# Nanobody edits against an anti-sigma factor antagonist

The target is an anti-sigma factor antagonist from Pseudonocardiaceae.

Target sequence: MTDGNEPPTTRISDSPGSSTVHVELVSNDEGRITLCGEIDHGVAPQLDDALDQLLAEGADRLVVDFQRLSFFDSACISALVRAHARVTERGGTVKLVNVDQYAHRVLQISGLLPLFDIEPET

Starting nanobody, numbered sequentially along the chain: EVQLVESGGGLVQPGRSLTLSCAASGFTVDLYLMGWYRQAPGKQRELVAAIVRGFTANADSVKGRFTISRDNAKNSIYLQMNSLRPEDTALYYCAAQEESPSRRLYWGQGTQVTVSS

Predicted complex (target, then binder):
Amino acid sequence: MTDGNEPPTTRISDSPGSSTVHVELVSNDEGRITLCGEIDHGVAPQLDDALDQLLAEGADRLVVDFQRLSFFDSACISALVRAHARVTERGGTVKLVNVDQYAHRVLQISGLLPLFDIEPET
Amino acid sequence: EVQLVESGGGLVQPGRSLTLSCAASGFTVDLYLMGWYRQAPGKQRELVAAIVRGFTANADSVKGRFTISRDNAKNSIYLQMNSLRPEDTALYYCAAQEESPSRRLYWGQGTQVTVSS
């Protein structure tokens, strides 16, 4: 049974740019980057921008949230590798969370599971 | 013992090309995240390019100009630097990172690239 309340009225738009990257500073040193929709070469630079913002605000513990991700390609993977390298070089950490079976399989076939700290969806 | 030895740096004119090499020993380059970093005088060290498995990643500042590559047979990585600019002047470091959970990071001693007329 679902609860009686719907999510906030703000939702991902169907307009150009509905696939997007959201950024949030969760605490003094933890940032969250949420991947929404299809993250391809046109959207992947937003991940770099989100990371730049979080690093400028002092975050050194990053969580990349896959819950709303429907598709990603090699451009997104390259952005994730870049984020990992930039953060861990400074002694920080990156964790991928809510990684469903599809995303896990893509990372597995790509040989990247050992690189990332991954928390599965369930 | 893990060792990384960079070579190929030098003085070049703007607009020219240069190839950096990093020879690794003590581990296999195809099993680690490998990268090039650079540090200009008075600046923080920054990622230039990284390679892991079949994926590469470049910093925005060098996108379209620099290409990282790996030769497993020579246990080496390379940085092809095209269209060099004065702001690319820096000490360039090769780095290798162990996979999770260790993530231990190893550094070479660096090779100097100077771009000036």
């Amino acid at each position: 049974m679902t609860d009686g309340n719907e999510p906030p009225t703000t939702r991902i738009s169907d307009s150009p740019g509905s696939s997007t990257v959201h950024v949030e500073l969760v605490s003094n040193d933890e940032g969250r980057i949420t991947l929404c929709g299809e993250i391809d070469h046109g959207v992947a630079p937003q991940l770099d921008d989100a990371l730049d913002q979080l690093l400028a605000e002092g975050a050194d513990r990053l969580v990349v949230d896959f819950q709303r991700l429907s598709f990603f390609d090699s451009a997104c993977i390259s952005a994730l590798v870049r984020a990992h390298a930039r953060v861990t070089e400074r002694g920080g950490t990156v964790k991928l969370v809510n990684v469903d079976q599809y995303a896990h399989r893509v990372l597995q076939i790509s040989g990247l599971l050992p690189l990332f700290d991954i928390e599965p969806e369930t | 013992e893990v060792q990384l030895v960079e070579s190929g740096g030098g003085l070049v004119q703007p607009g020219r090309s240069l190839t950096l090499s990093c020879a690794a020993s003590g581990f296999t380059v195809d099993l680690y995240l490998m990268g090039w970093y650079r540090q200009a005088p008075g600046k923080q060290r920054e990622l230039v390019a990284a390679i892991v498995r079949g994926f590469t990643a470049n910093a925005d500042s060098v996108k379209g100009r620099f290409t990282i590559s790996r030769d497993n047979a020579k246990n080496s990585i390379y940085l092809q630097m095209n269209s060099l600019r004065p702001e690319d002047t820096a000490l360039y470091y090769c780095a290798a990172q162990e996979e999770s959970p260790s993530r231990r990071l190893y550094w070479g001693q660096g090779t100097q690239v100077t771009v000036s007329s």

All structures and binding outcomes here are computed predictions of the interface and its quality, with no experiments behind them.

## Step 1: L33Q

L33Q is predicted to be very harmful compared with the starting design, which is the reference until a variant improves on it. In the binder's CDR1, Leu33 rests against target Leu115. With glutamine, the complex cannot be modelled reliably, so there are no new contacts to inspect. A polar amide is probably a poor partner for that leucine.

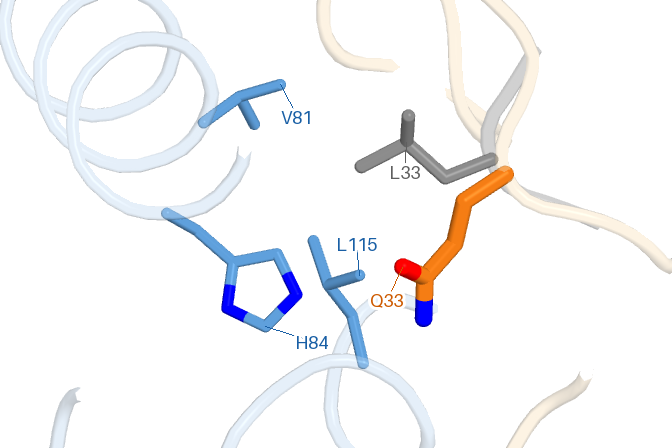
L33Q overlaid on the reference pose, with the old side chain gray, the new one orange, and target Val81, His84 and Leu115 blue. In every panel, a dashed line is a polar contact in that particular model; the text follows the consensus of the predictions, so the two can differ.

## Step 2: R53E, F55Y and E99I

With R53E, F55Y and E99I together, predicted binding is far weaker. In the reference, binder Arg53 hydrogen-bonds to the backbone of target Gly111, binder Phe55 lies against target Ile77, Ser110 and Leu112, and binder Glu99 meets target Pro114. The variant has no dependable binding mode. The charge reversal at position 53 is the most drastic change chemically, but this step cannot separate the edits.

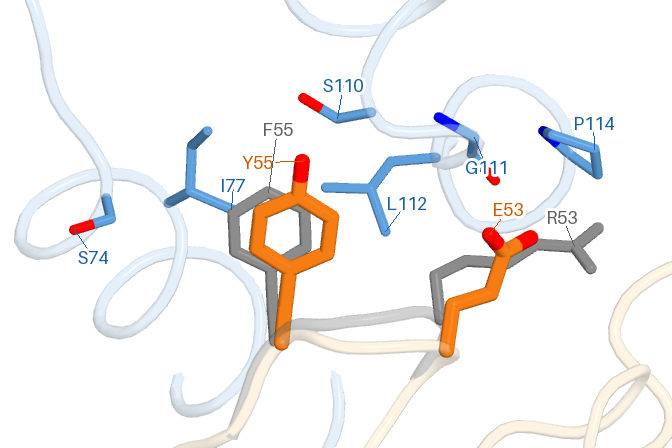
F55Y and R53E overlaid on the reference pose, near target Ile77, Ser110, Gly111 and Leu112.

## Step 3: T56S

T56S is expected to reduce affinity sharply, and it leaves the binder's placement uncertain. Thr56, in CDR2, hydrogen-bonds to target Ser78 through its own backbone. Serine could do the same, so the contacts do not explain the result. Threonine's branched side chain may help hold the loop in shape.

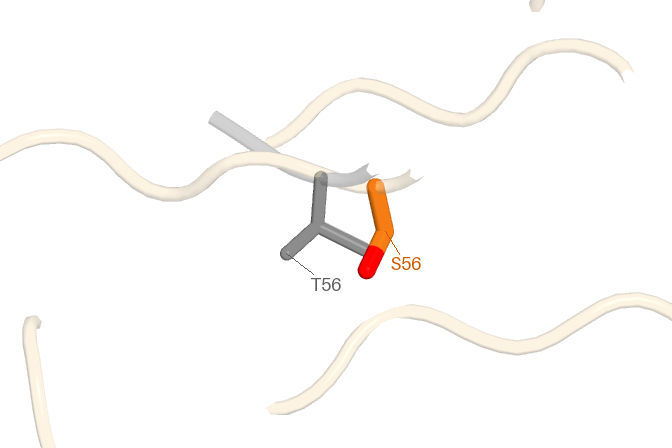
T56S, with no target residue close enough to be drawn.

## Step 4: V52P

V52P is predicted to impair binding severely. Val52 in CDR2 fits against the target's hydrophobic Val81 and Leu112, whereas the proline variant yields no trustworthy complex. Proline is also nonpolar, but it restricts the backbone and removes an amide hydrogen, so it may distort the loop.

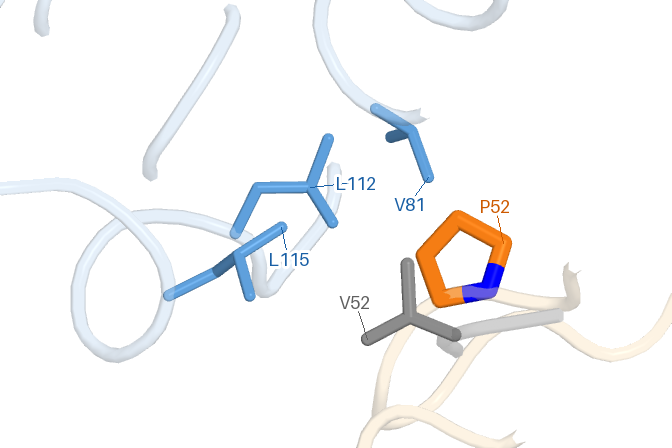
V52P overlaid on the reference pose, beside target Val81, Leu112 and Leu115.

## Step 5: F55S, A57G and S100D

The variant carrying F55S, A57G and S100D is expected to be a much weaker binder. It loses the Phe55 ring and the Ala57 methyl group, the latter at a position touching target Ser78, Val81 and Arg82. It also puts a charge where binder Ser100 makes a backbone-to-backbone hydrogen bond with target Pro114. Lost nonpolar surface is a plausible cause, but no reliable structure emerges and no single edit can be blamed.

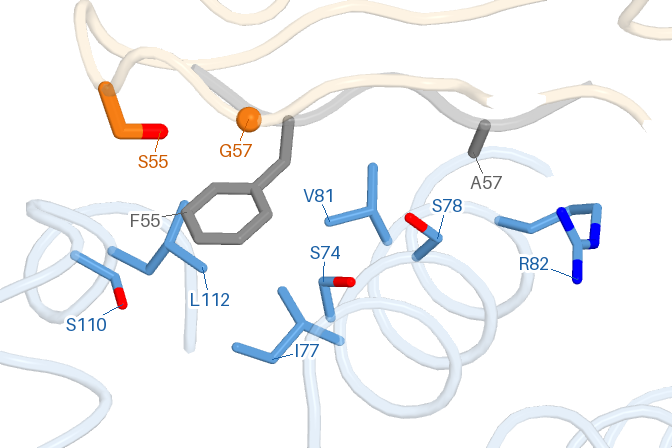
F55S and A57G overlaid on the reference pose, with target Ile77, Ser78, Val81, Arg82 and Leu112.

## Step 6: R53Q

R53Q makes predicted binding far weaker. Arg53 in CDR2 lies along target Gly111 and Leu112 while bonding to the glycine's backbone. Glutamine can also donate hydrogen bonds, yet this variant cannot be placed with confidence. Arginine's longer reach or its positive charge may be what counts.

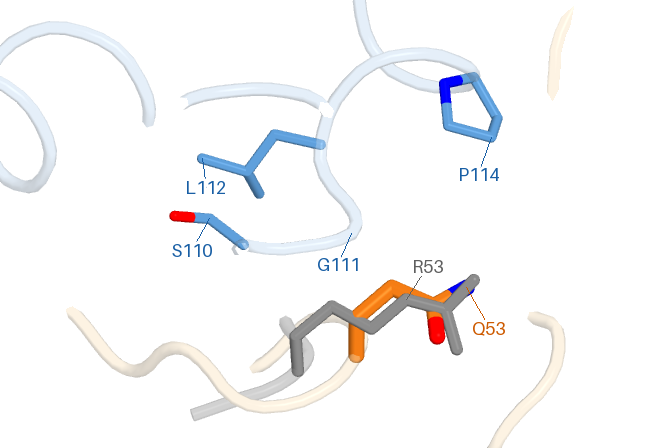
R53Q beside target Ser110, Gly111, Leu112 and Pro114.

## Step 7: F55L

F55L is predicted to be harmless, with binding about unchanged. In CDR2, Leu55 keeps the contact with target Ile77 and trades target Ser110 and Leu112 for Ser78 and Val81. The backbone hydrogen bond from binder Asn58 to target Arg82 disappears. Another sizeable hydrophobic residue can apparently serve here, but without a gain the reference keeps Phe55.

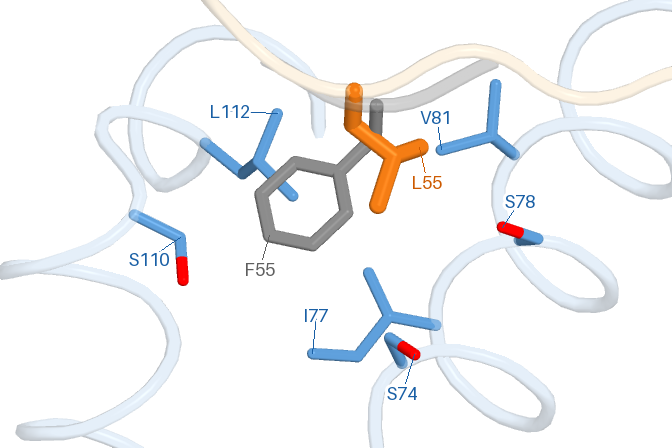
F55L among target Ile77, Ser78, Val81, Ser110 and Leu112.

## Step 8: G54Q

G54Q is predicted to improve binding, and it becomes part of the reference. Gly54 in CDR2 has no consistent target contact, and Gln54 only grazes target Ser110, which hardly explains the gain. Replacing a flexible glycine might steady the loop between binder Arg53 and Phe55.

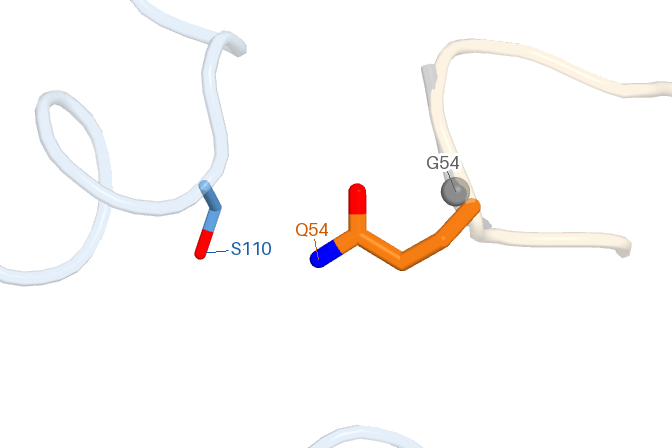
G54Q next to target Ser110.

## Step 9: F55I, Q97K and E99R

Combining F55I, Q97K and E99R is expected to reduce affinity relative to the new reference. Binder Ile55 still meets target Ile77, Ser110 and Leu112 but misses Ser74, which phenylalanine now reaches. In CDR3, Lys97 touches target His84 and Thr88 without glutamine's hydrogen bonds, and Arg99 stays against target Pro114.

Elsewhere, binder Val52 loses target Leu112, and binder Arg53 loses its bond to target Gly111. The missing hydrogen bonds could account for the decline, though each edit's share is unknown.

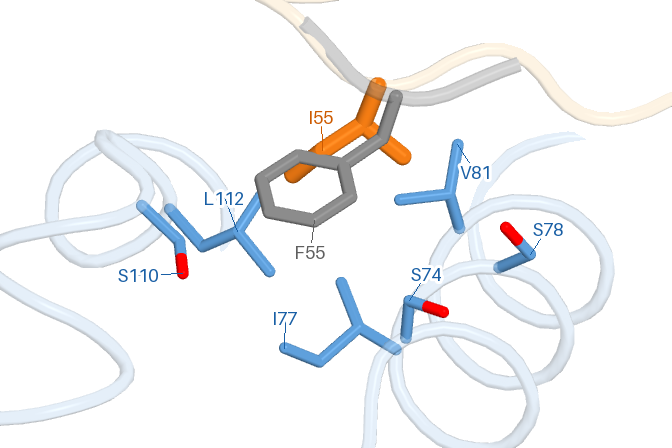
F55I with target Ser74, Ile77, Ser110 and Leu112.

## Step 10: F55S

On its own, F55S is predicted to be very harmful. Binder Ser55 hydrogen-bonds to the backbone of target Ser110 but gives up the ring's contacts with target Ser74, Ile77 and Leu112. Binder Val52 shifts from target Leu112 to Leu115, binder Leu33 leaves target Ala85, and the bond from binder Arg53 to target Gly111 breaks.

Binder Ser100 gains a hydrogen bond to target Asp117, but the new polar contacts seem unable to replace hydrophobic bulk in CDR2.

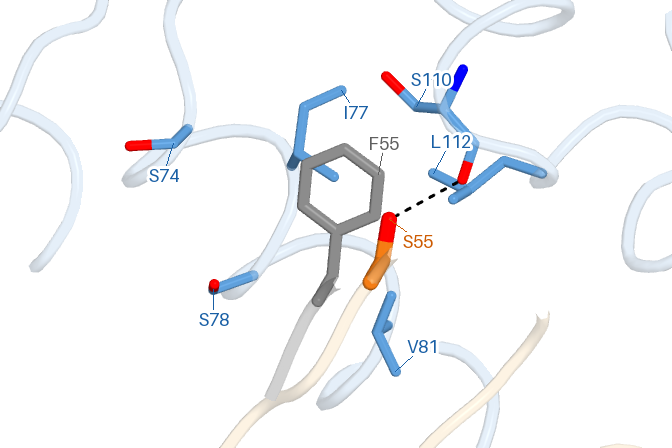
F55S facing target Ser74, Ile77, Ser110 and Leu112.

## Step 11: L33Q

L33Q, now in the presence of Gln54, again gives far weaker predicted binding. Binder Leu33 touches both Ala85 and Leu115 of the target in this reference, while the variant has no credible docked arrangement. The same result in both backgrounds suggests that this spot needs a nonpolar side chain.

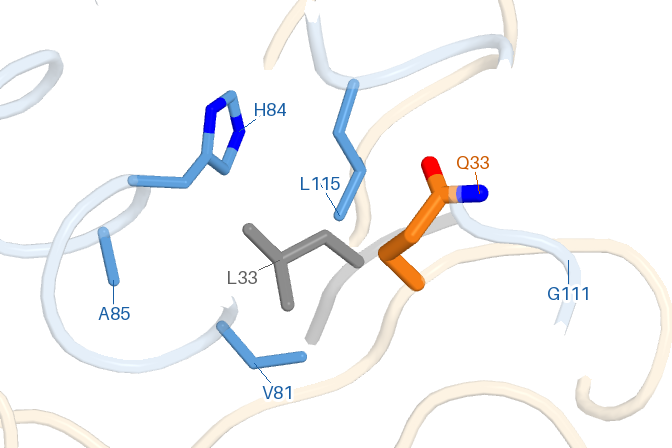
L33Q near target Val81, His84, Ala85 and Leu115.

## Step 12: R53Y

R53Y is expected to produce a much weaker binder. In the reference, Arg53 both touches target Gly111 and bonds to its backbone, whereas the tyrosine variant's contacts are too uncertain to read. Tyrosine offers bulk and a hydrogen-bond donor, but its rigid ring probably cannot position that donor as arginine's flexible chain does.

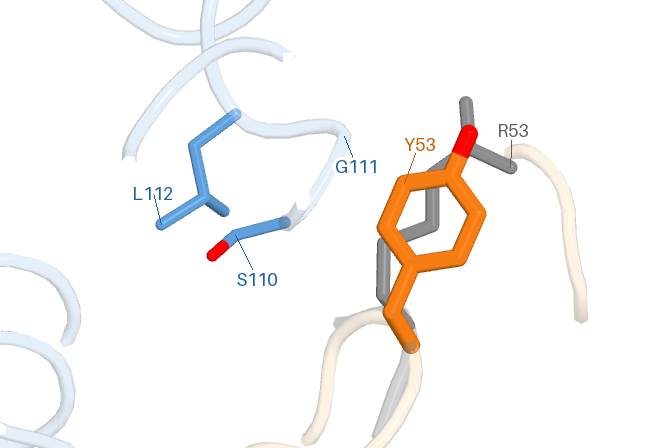
R53Y beside target Ser110, Gly111 and Leu112.

## Step 13: E99I

E99I is expected to enhance affinity, and it joins G54Q in the reference. In CDR3, Glu99 contacts only target Pro114, while Ile99 also reaches Leu115. A hydrocarbon side chain likely suits this nonpolar pair better than a carboxylate does.

The gain comes despite binder Ser100 losing its backbone bond to target Pro114 and binder Leu33 leaving target Ala85. E99I also appears in step 2, which shows how companion edits can hide a useful one.

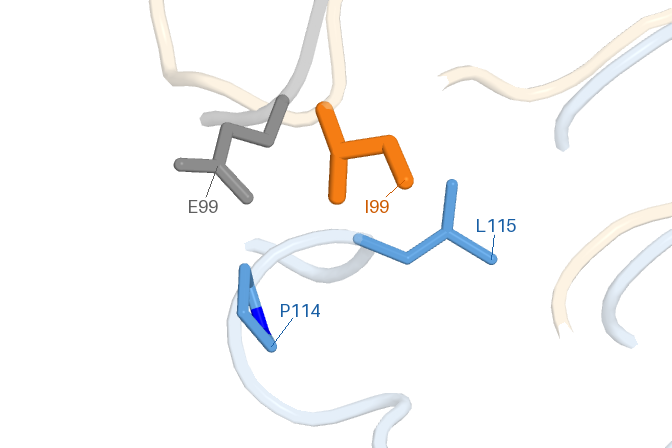
E99I against target Pro114 and Leu115.

## Step 14: F55Y, Q97L and I99Y

Together, F55Y, Q97L and I99Y are predicted to impair binding greatly. Binder Tyr55 adds a hydrogen bond to target Ser110 but loses Ser74, and binder Arg53 no longer bonds to target Gly111. Binder Leu97 sits against target His84 and Thr88 with a side chain that cannot hydrogen-bond, while binder Tyr99 retains target Pro114 and Leu115. The lost hydrogen bonds echo step 9 and may be responsible, though no edit is isolated.

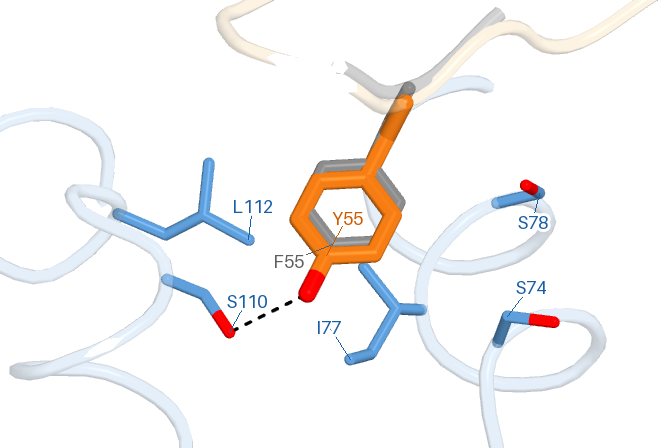
F55Y among target Ser74, Ile77, Ser110 and Leu112.

## Step 15: R53G

Predicted binding is much weaker with R53G. Without a side chain, binder position 53 has no lasting contact with the target, and the bond to target Gly111 is gone. Binder Ile99 also loses target Leu115, although binder Ser100 recovers its backbone bond to target Pro114. Arginine appears to act as an anchor that also affects how CDR3 sits.

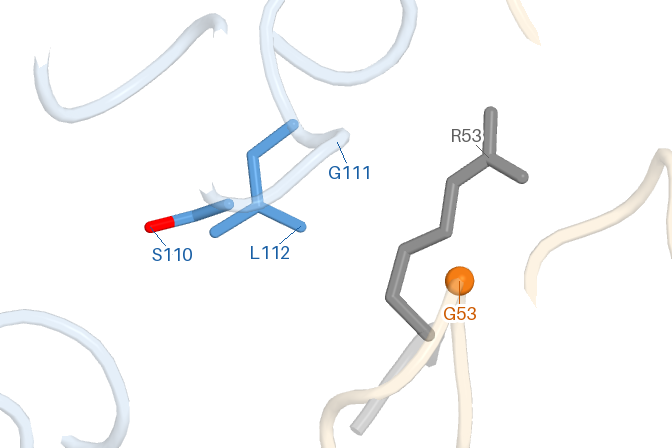
R53G near target Ser110, Gly111 and Leu112.

## Step 16: I99M, S100T and L105H

The CDR3 edits I99M, S100T and L105H are predicted to be helpful as a set, and all pass into the reference. Binder Met99 keeps target Pro114 and Leu115 and extends to Leu112. Binder Thr100, like the serine before it, only brushes target Pro114. Binder His105 settles against target Thr88, where leucine had just a glancing contact with target Glu89.

Methionine's reach across the hydrophobic patch and histidine's contact with the helix are both plausible contributors, but the credit belongs to the group.

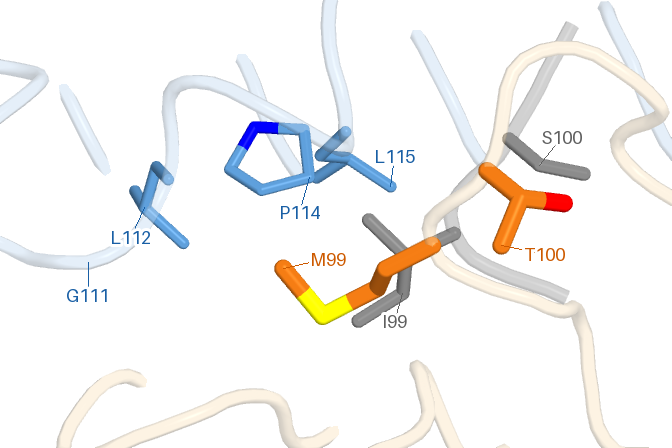
I99M and S100T with target Gly111, Leu112, Pro114 and Leu115.

## Step 17: Q97S

Q97S is expected to reduce affinity. Binder Gln97 hydrogen-bonds to target His84 and Thr88, whereas serine scarcely reaches His84. Binder Arg103 also loses its contact with that histidine. A new bond from the binder's framework Tyr37 to the backbone of target Ala85 does not compensate. Serine is polar but probably too short for this gap.

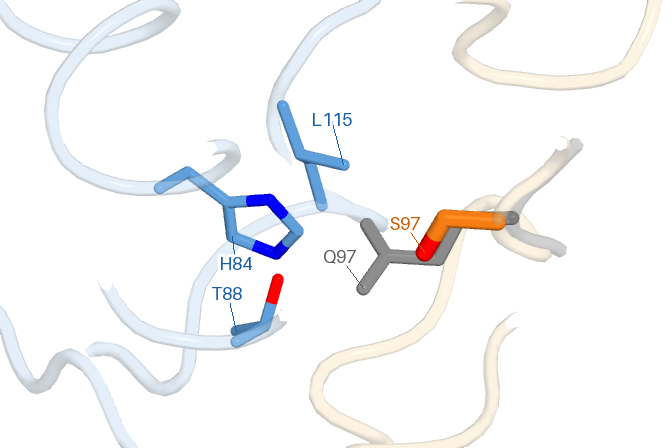
Q97S beside target His84, Thr88 and Leu115.

## Step 18: Q97N

Q97N is predicted to impair binding. Asparagine keeps the amide and the bond to target Thr88 but, being one methylene shorter, misses the bond to His84. Binder Tyr37 again bonds to the backbone of target Ala85, while binder Phe55, Asn58 and Arg103 lose interactions with target Ser74, Arg82 and His84, respectively. Taken with step 17, this suggests that length matters as well as polarity.

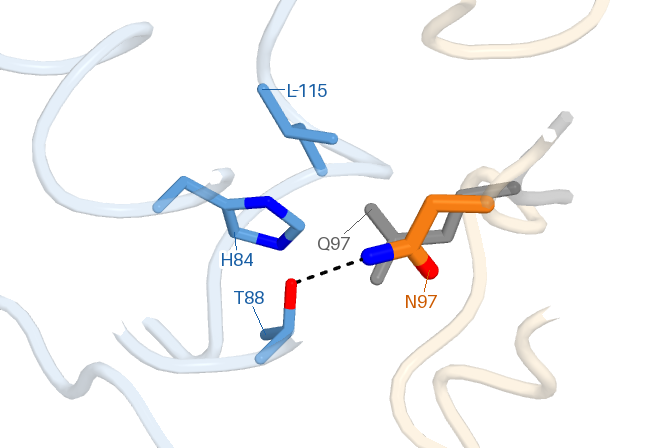
Q97N beside target His84, Thr88 and Leu115.

## Step 19: R53E

R53E alone is predicted to be very harmful. Binder Glu53 still lies along target Gly111 and Leu112, but the hydrogen bond to the glycine's backbone is lost, and a bond gained between binder Tyr37 and target Ala85 does not rescue it. A carboxylate cannot donate to a backbone carbonyl. Since glutamine and tyrosine also fare badly, the site probably needs arginine's particular mix of reach, charge and donor geometry.

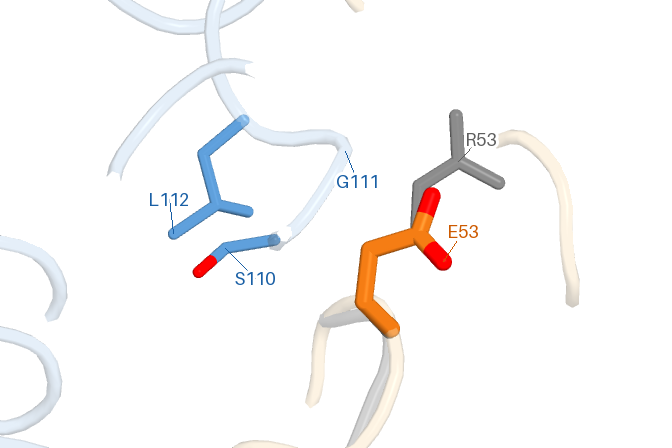
R53E next to target Ser110, Gly111 and Leu112.

## The best design and what this target wants

The best design is the reference from step 16, which differs from the start by G54Q, E99M, S100T and L105H. It is expected to be a far stronger binder than the starting nanobody, and its interface is modelled with confidence.

Final sequence: EVQLVESGGGLVQPGRSLTLSCAASGFTVDLYLMGWYRQAPGKQRELVAAIVRQFTANADSVKGRFTISRDNAKNSIYLQMNSLRPEDTALYYCAAQEMTPSRRHYWGQGTQVTVSS

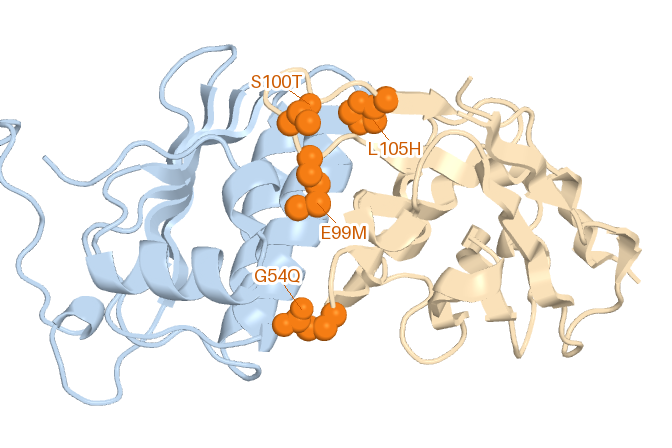
The whole final complex, with the target pale blue, the binder pale orange and the side chains that differ from the start as orange spheres.

The predictions favor nonpolar cover for target Ile77, Val81, Leu112, Pro114 and Leu115. On the binder, that means Leu33, Val52, phenylalanine or leucine at 55, and isoleucine or methionine at 99, with methionine assessed only alongside Thr100 and His105.

They also favor well-placed polar side chains: binder Arg53 for the backbone of target Gly111, and binder Gln97 to span target His84 and Thr88. In CDR2, Gln54 is preferred to glycine and Thr56 to serine, possibly for loop shape.

Other modelled contacts come from positions that no edit tests. Binder Arg103 touches target His84 and bonds to the backbones of target Leu115 and Phe116. In the framework, Leu47 covers target Arg82, Ala85 and Arg86, while Tyr37 and Trp107 contact target Glu89, which forms a salt bridge with binder Arg45.

The predictions argue against replacing binder Arg53, shortening Gln97, putting proline at 52, or swapping Leu33 or Phe55 for polar residues such as glutamine or serine. In these variants, a new hydrogen bond elsewhere does not make up for losing a polar anchor or the hydrophobic bulk beside it.